Mutating a minibinder against a bacterial HD domain protein

The target is an HD domain-containing protein from bacteria, possibly a single domain of a longer chain.

Target sequence: MNTEALIEKYFPDLAGRAIVLEHSRLVAAKALRIAATLGNGVDLKFIREAAMLHDIGICRTAAPGIGCHGSDHYLCHGIHGRAILEAEGLPRHALVCERHIGVGLTAEDIRDGELPLPHRTMAPTCIEEEIISFADLFYSKTPETLSVEKSAAVVRAGLARFGSGKTAIFDRWLGLFGNPSPGAP

Starting binder, 64 residues: MKKPTFLYQHLSGGVIPGFPEQYKKVMGPDKDPSKVTVKDALEFFSKLGAKNPIATLNDKLLDF

The site spans helices and loops of the target. It offers aromatic rings (H73, Y74, F162), aliphatic side chains (L75, I101, L105, L115), loop backbone around G113, and polar groups (S140, K150). All structures and mutation effects here are computed predictions, not measurements. Each variant is compared with the parent sequence, the best design so far.

Relative to the starting parent, L61→Q is predicted to strongly disfavor complex formation. Binder L61, in helix 4, rests against target Y74, whereas the glutamine variant has no reliable pose. A polar amide is probably a poor substitute for leucine against this ring.

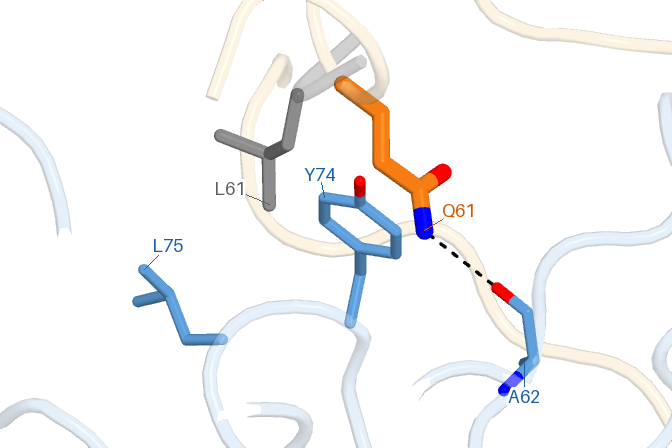
L61→Q near target A62, Y74 and L75, with the old side chain gray, the new one orange and target residues blue. Dashes in these pictures mark polar contacts in a single prediction; a bond that most other predictions lack is treated as absent in the text.

All told, the I54→Q variant is predicted to bind more strongly, and it becomes the parent. In helix 4, isoleucine touches target D72 and H73. Glutamine keeps both and reaches target A62, while binder F6 picks up target D109 and binder A55 picks up target A62. A longer, polar side chain may suit this polar edge.

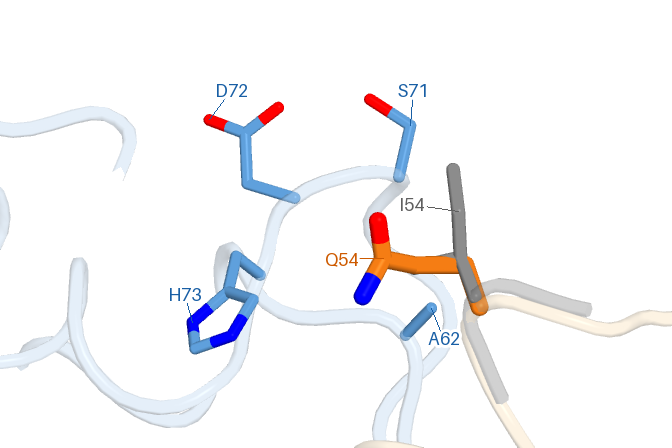
I54→Q beside target A62, S71, D72 and H73.

With the parent as the baseline, F6→Y sharply lowers predicted affinity. Binder F6, in helix 1, sits among target L75, L105, D109, L115 and F162. Tyrosine loses L75 and L115, and binder T5, H10 and T37 also shed contacts, although binder Q9 gains a hydrogen bond. The hydroxyl seems hard to accommodate in this largely nonpolar pocket.

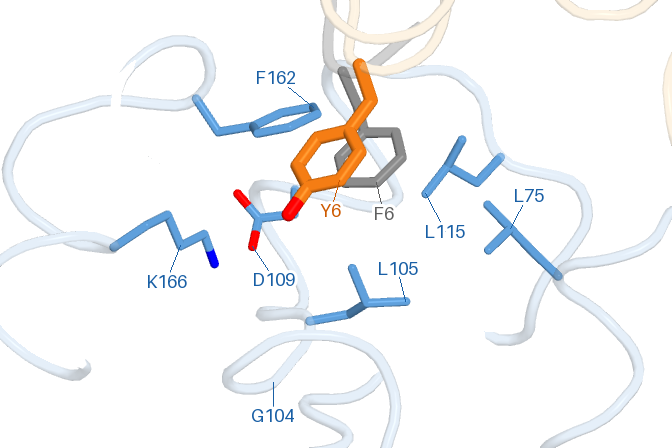
F6→Y among target L75, L105, D109, L115 and F162.

With V38→N, the modelled association improves, and the mutation is carried forward. Valine, in helix 3, simply leans on target H73 and L115. Asparagine hydrogen-bonds to H73, lies against L115 and P116, and pairs its backbone with that of target G113. Binder L7 also reaches target L115, while binder Q54 lets go of target A62. The new hydrogen bonds plausibly explain the gain.

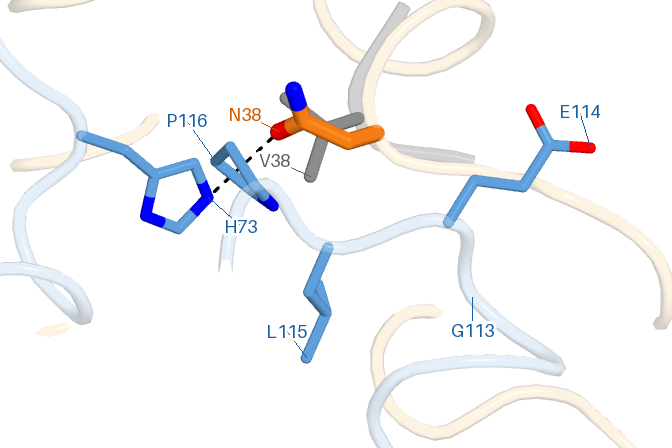
V38→N with target H73, G113, L115 and P116.

For N38→F, predicted affinity is compromised. The ring contacts target H73, L75, L115 and P116 but gives up both of asparagine's hydrogen bonds, and binder T5 leaves target D112 and G113. Extra nonpolar surface apparently cannot make up for this, even with a new bond from binder Q54 to target H73.

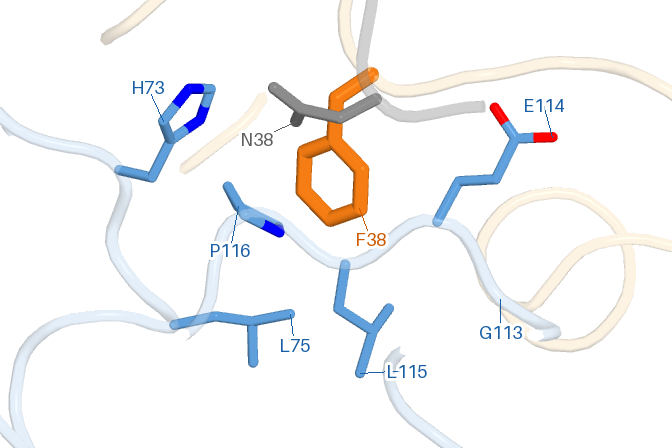
N38→F with target H73, L75, G113, L115 and P116.

When H10→F, Q54→E and D63→R are introduced together, the predicted complex is much weaker. Binder residue 10, in helix 1, still touches target F162. Binder E54 bonds to the backbone of target H73 but loses D72. In the binder's terminal loop, D63 has a hydrogen bond to target S140 and a salt bridge to K150; arginine instead bridges to target E144 and bonds through its backbone to S140 and T142. Binder L62 loses its backbone bond with target K141. The charge reversal may disturb this loop, but the three effects cannot be separated here.

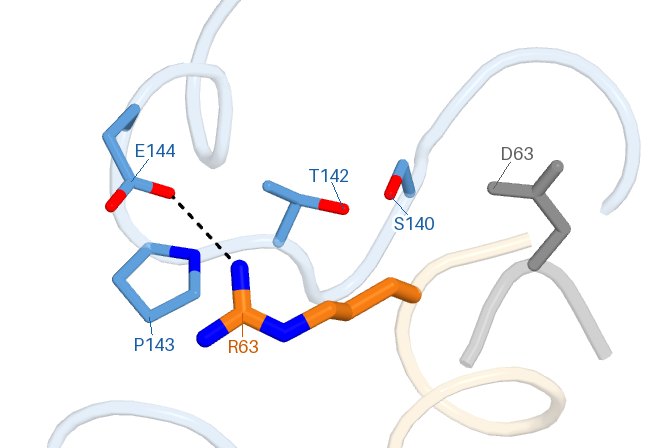
D63→R near target S140, T142 and E144, with the old binder laid onto the new pose.

Relative to the parent sequence, Q54→A seems to disfavor complex formation. Glutamine reaches target D72 and H73, while alanine makes no lasting contact. Together with the isoleucine result, this suggests that the position benefits from both reach and polarity.

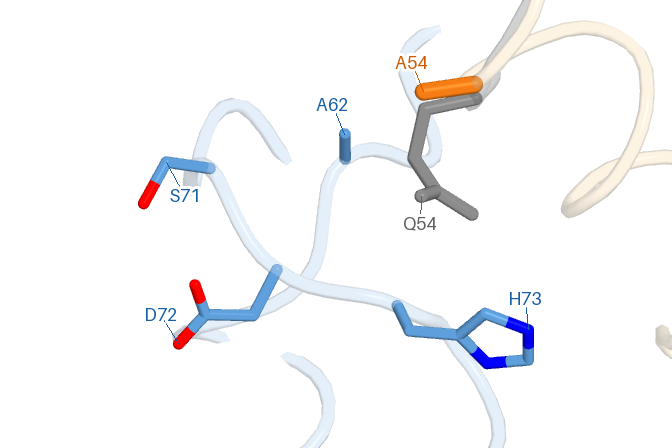
Q54→A beside target D72 and H73.

Overall, the N38→L variant is expected to bind far more weakly. Leucine retains the backbone bond with target G113 and touches H73 and P116, but loses L115 and cannot hydrogen-bond through its side chain. Binder F6 also loses target D109 and L115. Valine, phenylalanine and leucine all trail asparagine, which points to the bond with target H73 as the useful feature.

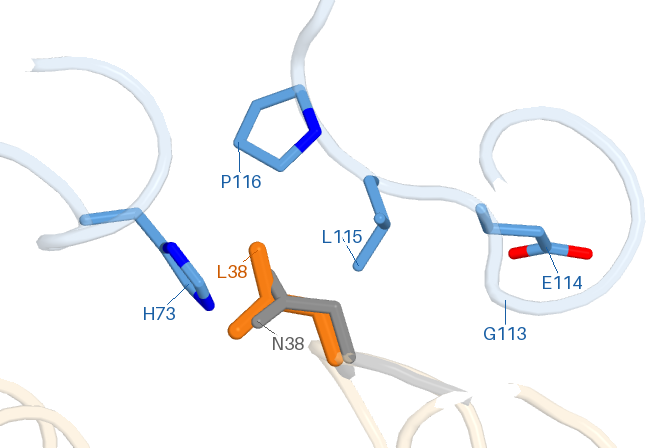
N38→L with target H73, G113, L115 and P116.

Taking the parent as the baseline, L7→I lowers computed affinity. Both isomers touch target L115 from helix 1, so the contacts do not explain the drop. Isoleucine's branch near the backbone may fit the helix less well.

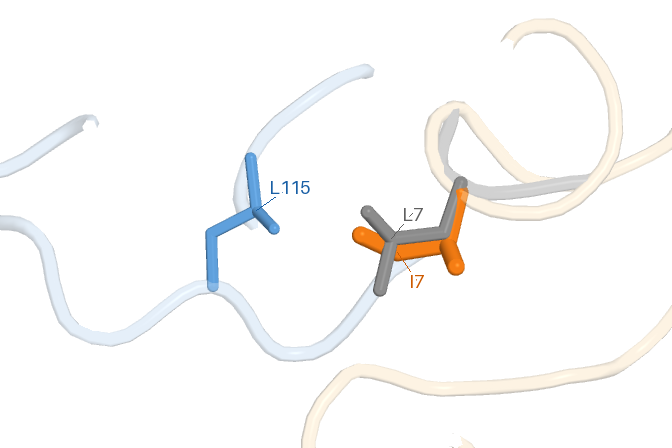
L7→I next to target L115.

With L62→S, the modelled association deteriorates markedly. Binder L62, in the terminal loop, nestles against target I66, Y74 and T142 and shares a backbone bond with K141. Serine loses all of these, and binder F6 loses target L115. New backbone bonds from binder S62 and F64 to target Y74 seem a poor exchange for leucine's nonpolar bulk.

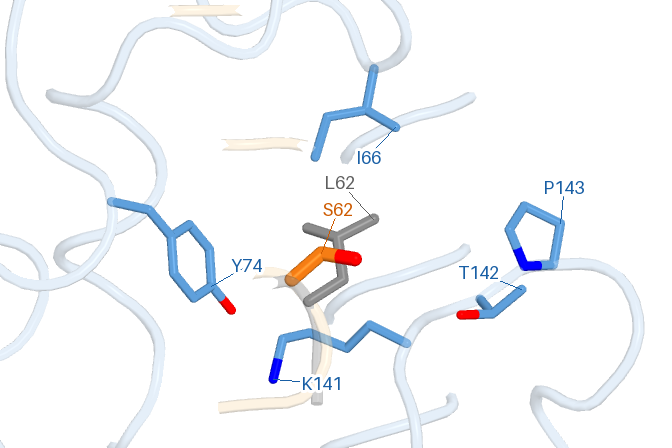
L62→S among target I66, Y74, K141 and T142.

For H10→F alone, predicted affinity is severely compromised. Either ring lies against target F162, so that contact offers no explanation. Binder T5 and T37 both leave target G113 while binder Q54 regains target A62, perhaps reflecting a shifted pose. This mutation could be enough to account for the earlier triple variant's decline, leaving its two companions unresolved.

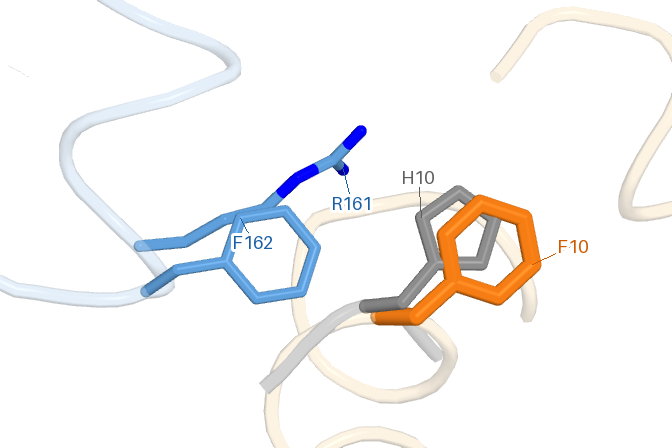
H10→F next to target R161 and F162.

When T5→N, Q9→V and L61→F are combined, the computed complex is far weaker. Binder T5, just before helix 1, touches target D112 and G113, and asparagine keeps neither. Binder V9 retains target F162 and adds R161, including a backbone bond. Binder F61 spreads from target Y74 onto H73 and L75. Meanwhile, binder F6 loses target L105 and D109, and binder L7 loses target L115. Helix 1 may be displaced, but no single mutation can be blamed.

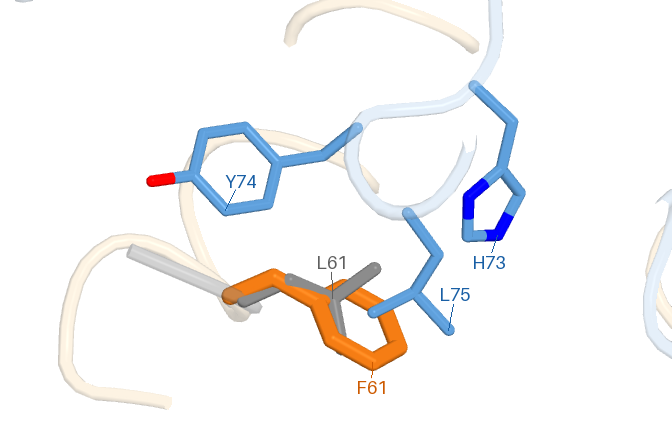
L61→F against target H73, Y74 and L75.

Relative to the parent, K2→E, S46→K and A55→E together seem to favor complex formation, and all three are kept. Binder positions 2, near the N-terminus, and 46, in helix 3, stay clear of the target before and after. Binder E55, in helix 4, touches target A62 and P64 just as alanine does. Binder T5 loses target D112, and binder Q54 loses target D72. The contacts do not account for the gain; altered surface charge or helix stability might.

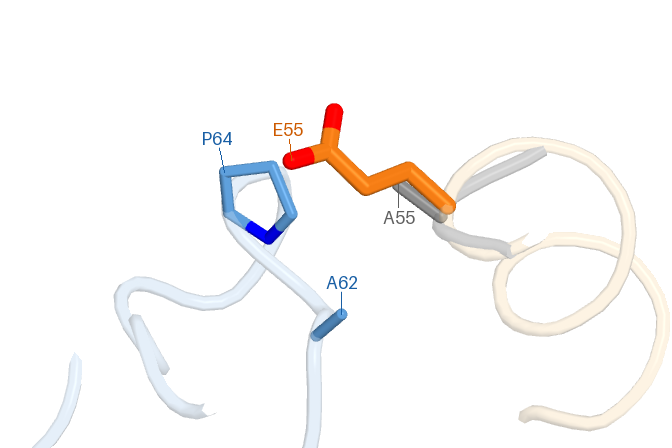
A55→E beside target A62 and P64.

All told, the variant with H10→F, L61→V and D63→L is predicted to bind far more weakly. No dependable pose emerges, so its contacts cannot be read. Valine shortens the side chain facing target Y74, and leucine removes the carboxylate that serves target S140 and K150. Both could hurt, but H10→F, already costly alone, is also present.

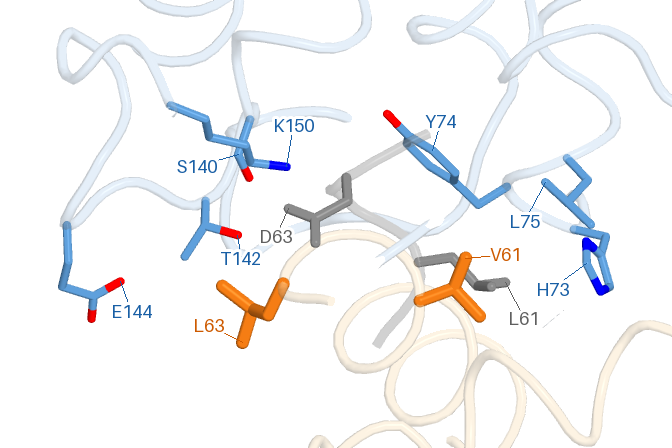
D63→L and L61→V near target Y74, S140 and K150, with the variant laid onto the earlier design's pose.

Against the parent baseline, Q9→Y lowers predicted affinity. Binder Q9, in helix 1, lies against target R161 and F162 and hydrogen-bonds to the F162 backbone. Tyrosine touches both but lacks the bond, and binder F64 loses target F162. The flexible amide probably serves this spot better than a bulky ring.

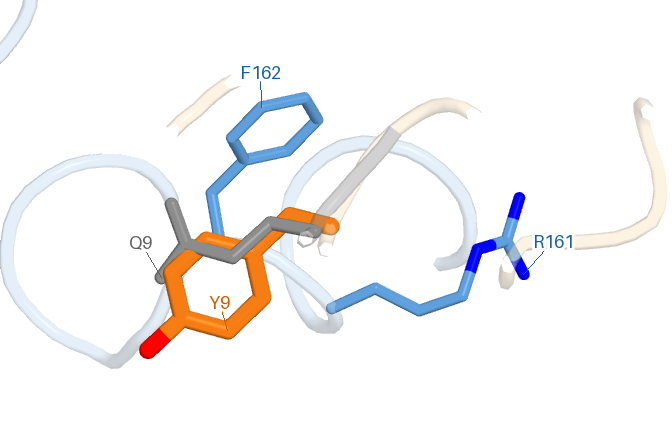
Q9→Y next to target R161 and F162.

The best design carries K2→E, V38→N, S46→K, I54→Q and A55→E. It is predicted to bind far better than the start, with a confidently modelled interface.

Final sequence: MEKPTFLYQHLSGGVIPGFPEQYKKVMGPDKDPSKVTNKDALEFFKKLGAKNPQETLNDKLLDF

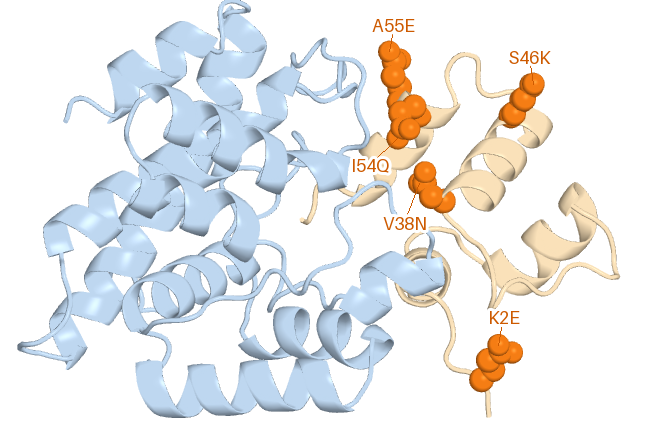
The final complex, with the target pale blue, the binder pale orange and the side chains that differ from the start as orange spheres.

The predictions favor a nonpolar core with well-placed polar side chains around it. The core uses phenylalanine at binder position 6 for target L75, L105 and F162, leucine at 7 for target L115, and leucines at 61 and 62 for target Y74. Around it, the preferred binder residues are asparagine at 38 to bond with target H73, glutamine at 54 to lie beside that ring, and glutamine at 9 and histidine at 10 against target F162.

Binder N58 bonds to the backbone of target A62, D72 and Y74, and binder F64 fits against target L75, I101 and F162, though neither is mutated here. Binder D63 pairs with target S140 and K150 but is never changed alone. The predictions argue against polar replacements at binder positions 6, 61 and 62, isoleucine at 7, tyrosine at 9, phenylalanine at 10, nonpolar side chains at 38, and truncation at 54.